# Mutating a minibinder against a Sphingomonas N-acetyltransferase

The target was UDP-4-amino-4,6-dideoxy-N-acetyl-beta-L-altrosamine N-acetyltransferase from Sphingomonas.

Target sequence: MREEDRARVLLWRNAPEVRRYMYDQDEIGLDQHRRWFAAVEADAKRHALIAETLAGPIGFVNIAELHPGVASWGFYVVPGSPQGTGALLGDAALRHAFDVLRLHKLCGEALACNERSVRFHARLGFRDEGTLRAHRLVDGVYRDVRCFGLLAEEWRARQ

Starting binder sequence: MKMLAAAIDYNLPPEEVEKIVKRYIKEAEKLGKKERVIIGSYSPKFNPESREVALKLLKEWEERQ

Here is the predicted structure of the unmutated complex.
Amino acid sequence: MREEDRARVLLWRNAPEVRRYMYDQDEIGLDQHRRWFAAVEADAKRHALIAETLAGPIGFVNIAELHPGVASWGFYVVPGSPQGTGALLGDAALRHAFDVLRLHKLCGEALACNERSVRFHARLGFRDEGTLRAHRLVDGVYRDVRCFGLLAEEWRARQ
Amino acid sequence: MKMLAAAIDYNLPPEEVEKIVKRYIKEAEKLGKKERVIIGSYSPKFNPESREVALKLLKEWEERQ
């Protein structure tokens, strides 16, 4: 990964509209960010992706394998992107997960209060897999986390 | 209107990326879609030539629209 790509992702991660829905809402320092990418780079089970069009990058995707054939994902849309950019990012990321990485299942989660992310997962075809009650400490409050799953066969049936 | 997304691993050799992008373009033309997303691998070992091939093919396709 080039340094300019790492710097770009850090800027996106630290944007207020992105940080607002992160479990850790504090800004991430450059050294912390570099260490995170170095760890991802060294781990064959972790995948850091930039989604782009001819007009430039539209977002960042992280896919981390939890068990054989089963991974979790996380993502940010480039701040200030037009409406619909999230759907493009999601569609491309799912194709990477199932067609390139050949995963059996992809898992997602969101703070229950993040209604946009909850609806986003549903729109992409994820199934609701429950709620982890008071699971994450965010802004001094333990918040519920909604869990989602999508099987490769379910994704392929929607193509 | 559905948008067609491609998943392209830029770690692949340029000739393999060319095949994948051409297949993706044929699929997009079949569906009548004009806007596309390419996901490039953010792997520390991605091949810049592979990214250039993908972007060139998509630019040429956009110019034909």
């Amino acid at each position: 990964m080039r340094e300019e790509d790492r710097a770009r992702v850090l800027l996106w991660r630290n944007a207020p509209e992105v940080r607002r829905y992160m479990y850790d809402q504090d800004e991430i320092g450059l050294d912390q960010h570099r260490r995170w990418f170095a760890a991802v780079e060294a781990d064959a089970k972790r995948h850091a992706l930039i989604a782009e069009t001819l007009a430039g990058p539209i977002g960042f995707v992280n896919i981390a394998e939890l068990h054989p054939g089963v991974a979790s994902w996380g993502f940010y849309v480039v701040p200030g992107s037009p409406q619909g950019t999230g759907a493009l990012l999601g569609d491309a990321a799912l194709r990477h997960a199932f067609d390139v990485l050949r995963l059996h299942k992809l898992c997602g989660e969101a703070l229950a209060c993040n209604e946009r992310s909850v609806r986003f997962h549903a729109r992409l075809g994820f199934r609701d897999e429950g709620t982890l009650r008071a699971h994450r400490l965010v802004d001094g409050v333990y918040r519920d986390v909604r869990c989602f799953g999508l099987l490769a066969e379910e994704w392929r049936a929607r193509q | 209107m559905k948008m067609l997304a491609a998943a392209i691993d830029y770690n692949l050799p340029p000739e393999e990326v060319e095949k994948i992008v051409k297949r993706y373009i044929k699929e997009a033309e079949k569906l009548g879609k004009k806007e596309r997303v390419i996901i490039g691998s953010y792997s520390p070992k991605f091949n810049p030539e592979s990214r250039e091939v993908a972007l060139k093919l998509l630019k040429e396709w956009e110019e034909r629209q």

All structures were predicted, and every effect on binding was computed from those models rather than measured.

## The second strand and its neighbours

The first variant combined V37I and I39L in the binder's second strand with L55A in its second helix. The modelled interface deteriorated, leaving the starting design as the incumbent. V37 had rested against target I58, L88 and A92, I39 against target L49, A51, A92 and A93, and L55 against target L54. The variant could not be placed reliably on the target. Side-chain shape may matter in this hydrophobic patch, but the strand mutations could not be separated from the shortening at position 55.

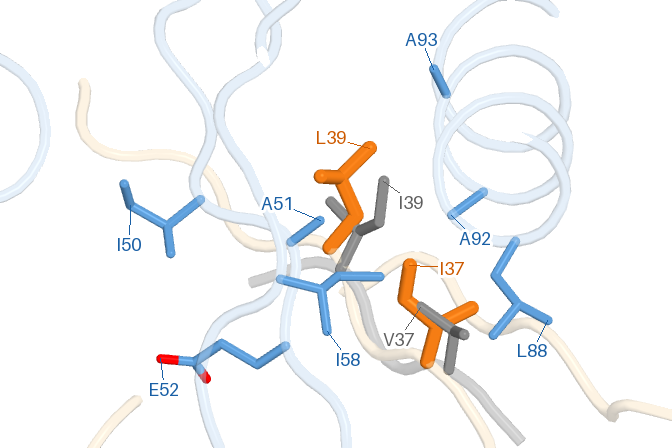
Binder I39L and V37I, with old side chains in gray and new in orange, near target A51, I58, L88, A92 and A93 in blue. Only one of the repeated predictions is pictured each time, with dashes for its possible hydrogen bonds; the description keeps to bonds found in a majority of the models.

With D9G and Y42F in the loops and L58F in the second helix, the modelled interface was about the same, and the incumbent stayed. Lacking a hydroxyl, F42 lost the tyrosine's hydrogen bonds to the backbone of target D5 and R6, but kept its packing and added a backbone bond to target M1. G9 only grazed the target. F58 still met target L54, while binder L55 and K59 let go of it. Gains and losses may have cancelled.

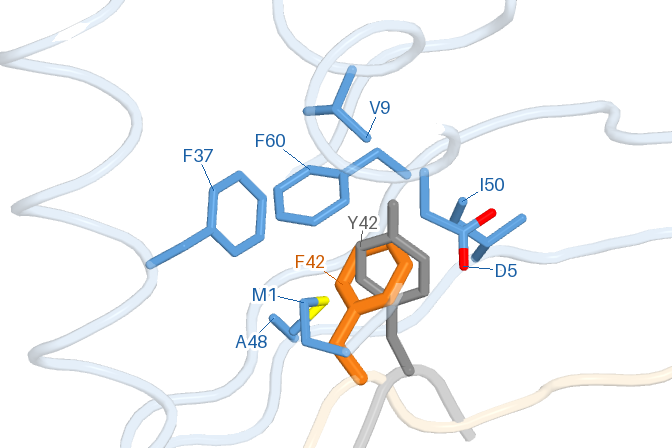
Binder Y42F among target M1, D5, V9, F37, A48, I50 and F60.

V37F alone made little difference to the modelled interface and was not kept. The valine's contacts with target I58, L88 and A92 disappeared, and the larger ring found no lasting partner. Binder A5 and I39 also lost some packing. The contacts did not explain why these losses were tolerated.

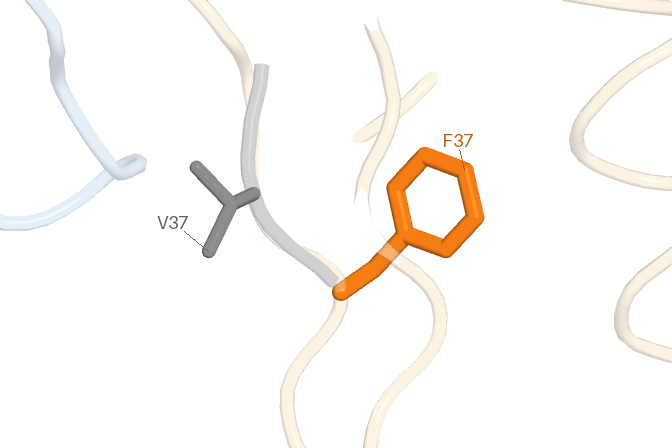
Binder V37F, with the old binder laid onto the new pose and no target residue near enough to draw.

A7L, in the first strand, left the modelled interface level with the incumbent, which remained in place. Alanine had touched target R95 and H96, whereas leucine reached A92, A93 and H96 on the same helix. Binder I39 meanwhile lost target A51, A92 and A93, suggesting that leucine mostly took over surface that was already covered.

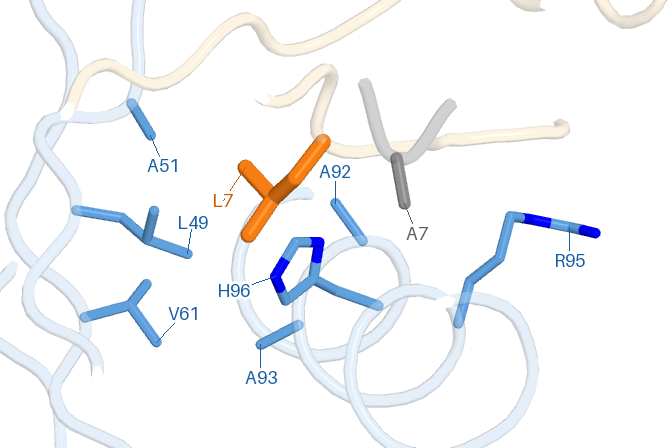
Binder A7L beside target A92, A93, R95 and H96.

## The loops and the face against the target helix

S43N and P44S altered the loop after the second strand. The modelled interface improved, and this variant became the incumbent. Proline had leaned on target E41 and serine had brushed target M1; both new residues lay only loosely against that pair. Some contacts elsewhere vanished, including the hydrogen bond from binder Y10 to target E52, so the contacts did not account for the gain. Removing proline may have relaxed the loop, although neither mutation was tested alone.

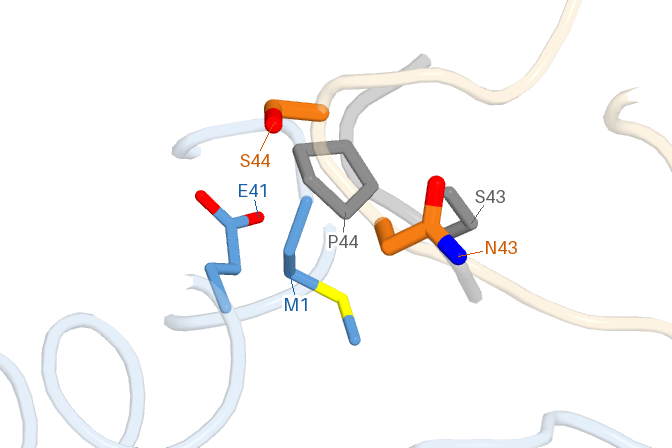
Binder P44S and S43N near target M1 and E41.

When K2W was introduced near the binder's N terminus, the modelled interface deteriorated, and lysine was retained. It had only skimmed target Q159, and tryptophan made no persistent contact. Binder V37 and K59 actually gained packing, leaving the decline without an evident cause at the interface.

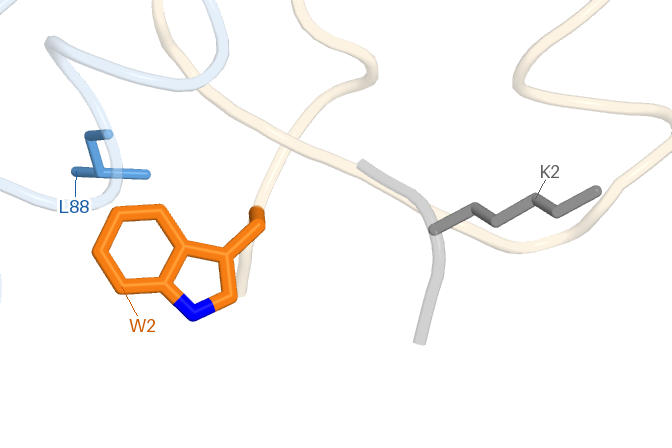
Binder K2W and target L88, with the old binder superposed on the new pose.

The next variant carried A5S in the first strand, E27K in the first helix and I39M in the second strand. Its modelled interface deteriorated, and it was discarded. A5 had sat against target A92, and I39 among target L49, A51, A92, A93 and H96, while E27 had no regular partner. No dependable binding pose emerged. A polar serine or a flexible, unbranched methionine might fit these largely nonpolar sites poorly, but no single mutation could be blamed.

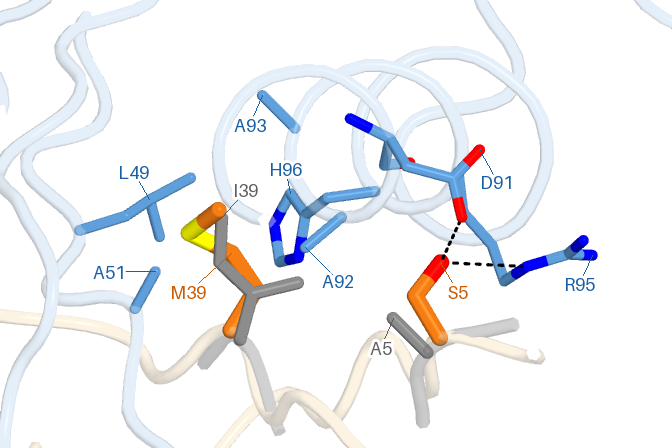
Binder I39M and A5S with target L49, A51, A92, A93, R95 and H96.

The loop mutation D9Y caused the modelled interface to deteriorate and was dropped. Aspartate had contacted target V100, while tyrosine spread across target H96, V100 and L101. Binder Y24, however, lost its contact with target R95. The ring may have gained local packing at the expense of the fit nearby.

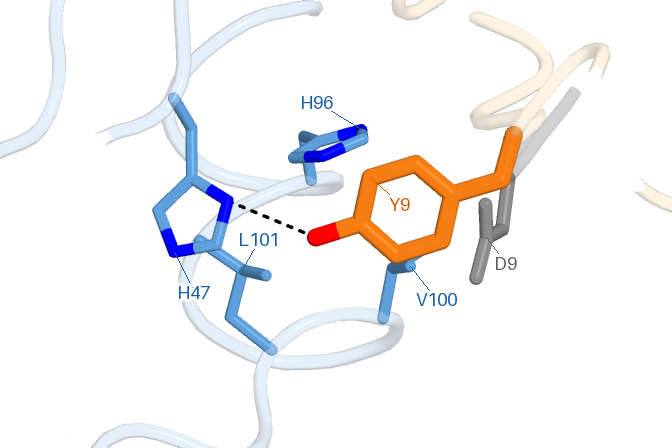
Binder D9Y near target H47, H96, V100 and L101.

Y24E in the first helix was paired with the loop mutation N43M. The modelled interface deteriorated, so the incumbent stood. Y24 had lain against target R95, whereas N43 had only fleeting contact with target M1 and E41. Glutamate could in principle pair with arginine, but the variant's placement was too uncertain to show any such bond. Loss of the aromatic surface was one possible cause, and a hydrophobic residue in the loop another.

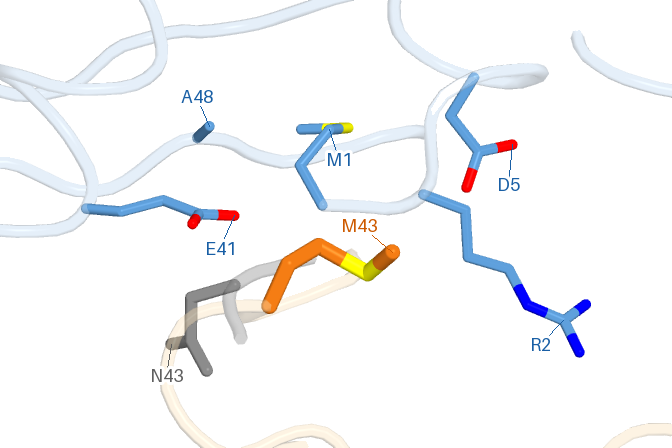
Binder N43M near target M1, R2, D5, E41 and A48, with the variant laid onto the earlier design's pose.

## The first strand and the strand-pairing edge

I8V shortened a first-strand side chain by one carbon. The modelled interface improved, and V8 joined N43 and S44 in the incumbent. Both isoleucine and valine made a backbone hydrogen bond to target H96. The new contacts lay elsewhere, between binder I38 and target E52 and between binder K59 and target L54. Valine keeps the beta branching that suits a strand, and its smaller size may have let the binder settle more closely.

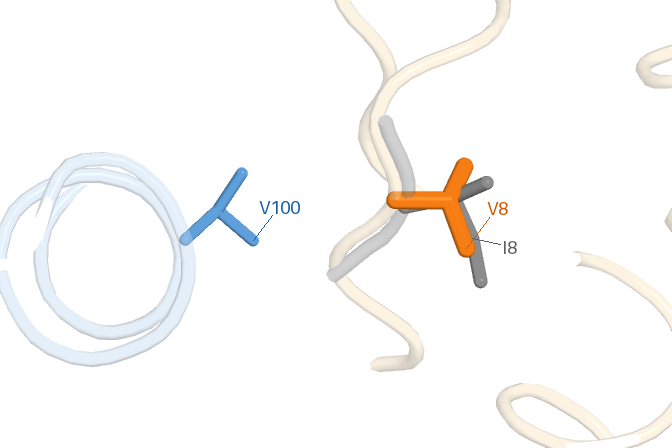
Binder I8V beside target V100.

M3K, L4Q and V8T placed polar residues in and just before the first strand. The modelled interface deteriorated sharply, and none was carried forward. M3 had covered target L88 and D91, L4 had lightly touched target R95, and V8 had bonded through its backbone to target H96. The prediction no longer settled on a trustworthy complex. Removing so much hydrophobic surface may have disturbed either the contact with target L88 or the binder's own fold.

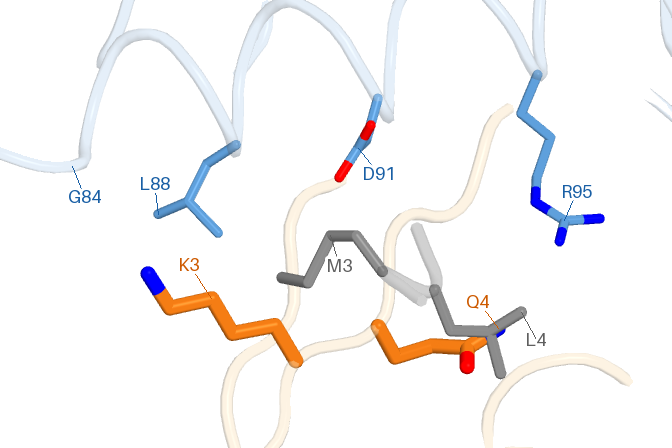
Binder M3K and L4Q near target G84, L88, D91 and R95, with the variant superposed on the earlier design's pose.

Combining A7I with L58F produced a large deterioration in the modelled interface, and the incumbent was retained. I7 added target A92 to the alanine's contacts with target R95 and H96, and F58 stayed on target L54. However, binder V8 lost its hydrogen bond to target H96, and binder Y24 and E35 parted from target R95 and L88, respectively. Since leucine had been tolerated at position 7, branching close to the backbone seemed a likelier problem than size. L58F had also appeared in a neutral variant, but both comparisons involved an earlier incumbent.

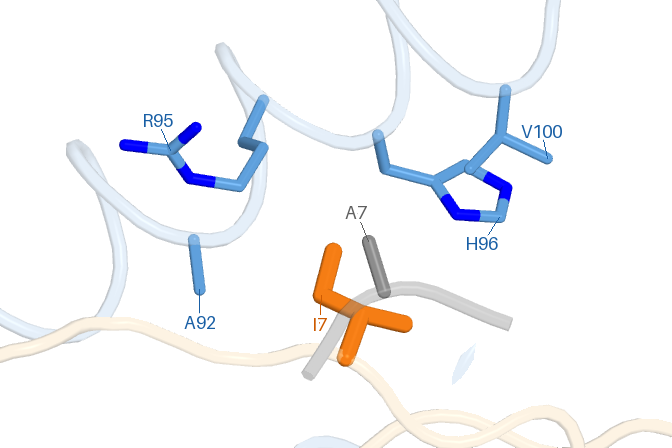
Binder A7I against target A92, R95, H96 and V100.

Another variant brought together L4Y in the first strand, R36M in the second and Y42R in the following loop. The modelled interface improved greatly, and all three entered the incumbent. Positions 4 and 36 made only marginal contact before and after. R42 gave up the tyrosine's packing with target M1, but preserved the contact with target I50 and the backbone bond to target A48, and formed salt bridges with target D5 and E52. Binder A5 also gained packing with target D91 and a backbone bond to target R95. A long, positive side chain between acidic residues offered the most direct explanation, though Y42R was never isolated.

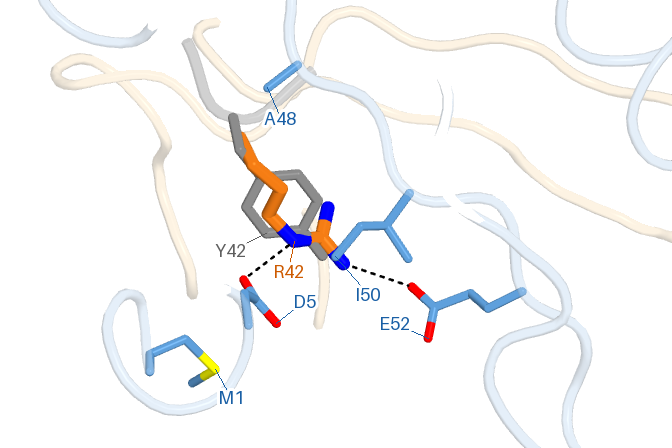
Binder Y42R among target M1, D5, A48, I50 and E52.

After V37A, the modelled interface was essentially unchanged, and valine stayed. Valine had reached target T53, I58, L88 and A92, of which alanine retained only L88. Together with the neutral V37F result, this suggested that the side chain at position 37 contributed less than its many neighbours implied.

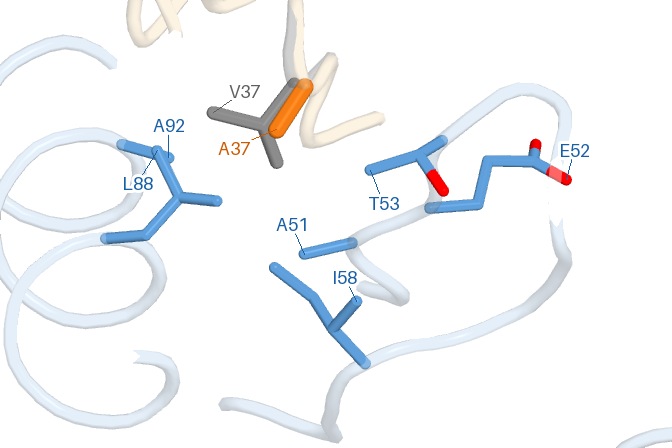
Binder V37A with target T53, I58, L88 and A92.

## The second helix and position 5

R51A and K59D removed positive charge from the binder's second helix. The modelled interface held about steady, and neither was adopted. Alanine lost the arginine's salt bridge to target E52, while aspartate lay against target L54 as lysine had. The bridge may have been dispensable because binder R42 also engaged that glutamate, and a contact with leucine has little need for a particular charge.

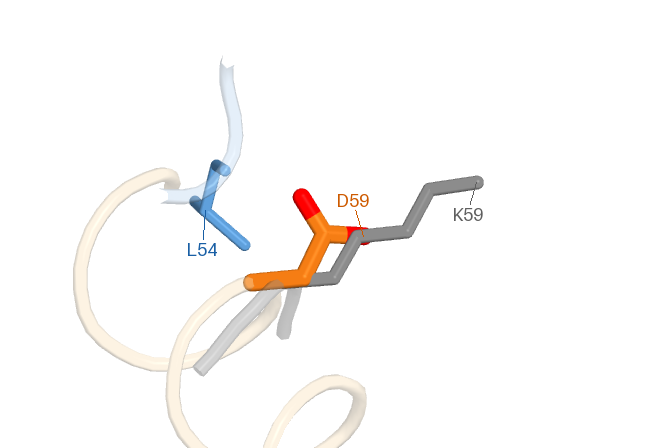
Binder K59D next to target L54.

A5W and G40I enlarged a small residue in each of the two strands. The modelled interface deteriorated severely, and the variant was set aside. W5 contacted target D91, A92 and R95 but lacked the alanine's backbone bond to that arginine. I40 preserved the glycine's backbone pairing with target I50. Elsewhere, binder R42 lost its salt bridge to target E52, and binder A7 and I39 lost some packing. Bulk at either site may have shifted the binder.

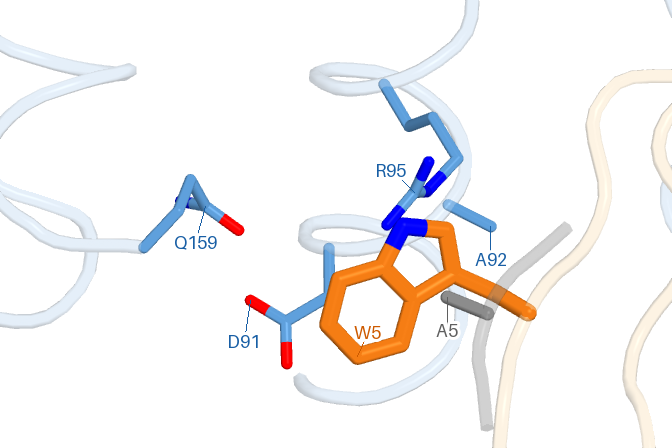
Binder A5W near target D91, A92, R95 and Q159.

With A5R in the first strand and L55N in the second helix, the modelled interface deteriorated markedly, and the incumbent remained. R5 kept the alanine's contacts, reached target L88 and formed a salt bridge with target D91. N55 largely withdrew from target E52, however, and binder K59 lost target L54. Binder R51 gained a bridge to target D5 but came close to the like-charged target R8. These costs may have outweighed the new bridges, and either mutation could have been responsible.

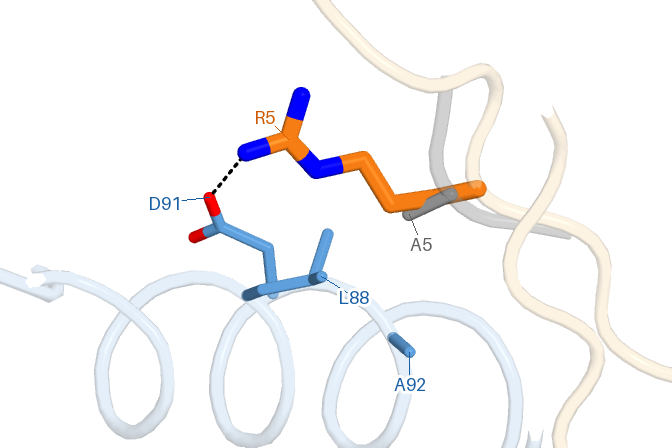
Binder A5R beside target L88, D91 and A92.

## The interface as a whole

The best design carried L4Y, I8V, R36M, Y42R, S43N and P44S. Its modelled interface was greatly improved over the start and was predicted with confidence.

Final binder sequence: MKMYAAAVDYNLPPEEVEKIVKRYIKEAEKLGKKEMVIIGSRNSKFNPESREVALKLLKEWEERQ

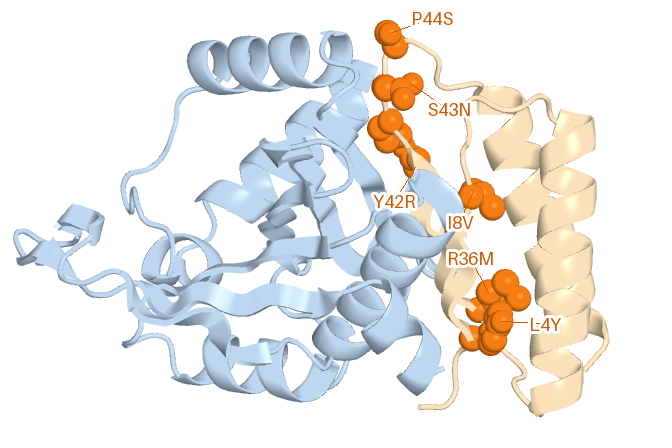
The final complex, with the target pale blue, the binder pale orange and the side chains that differ from the start as orange spheres.

The predictions favored a binder whose backbone at positions 38, 40 and 42 paired with target E52, I50 and A48, with isoleucine at 39 filling the hydrophobic patch between the target's strand and helix. Along that helix, they favored hydrophobic M3, small A5 and A7, valine at 8 and aromatic Y24, with backbone bonds to target R95 and H96. The largest gain came in the variant that placed arginine at 42, near target D5 and E52, and the adjoining loop did better with N43 and S44. Binder positions 37, 51 and 59 appeared tolerant.

The predictions disfavored tryptophan at 2 and tyrosine at 9, along with variants that replaced A5, Y24, I39 or L55, put isoleucine at 7 or 40, or made the first strand polar. Most of these preferences came from combined mutations and remained inferences. Added bulk or a new salt bridge did not reliably improve predicted binding, and seemed most useful where the backbone bonds and surrounding fit survived.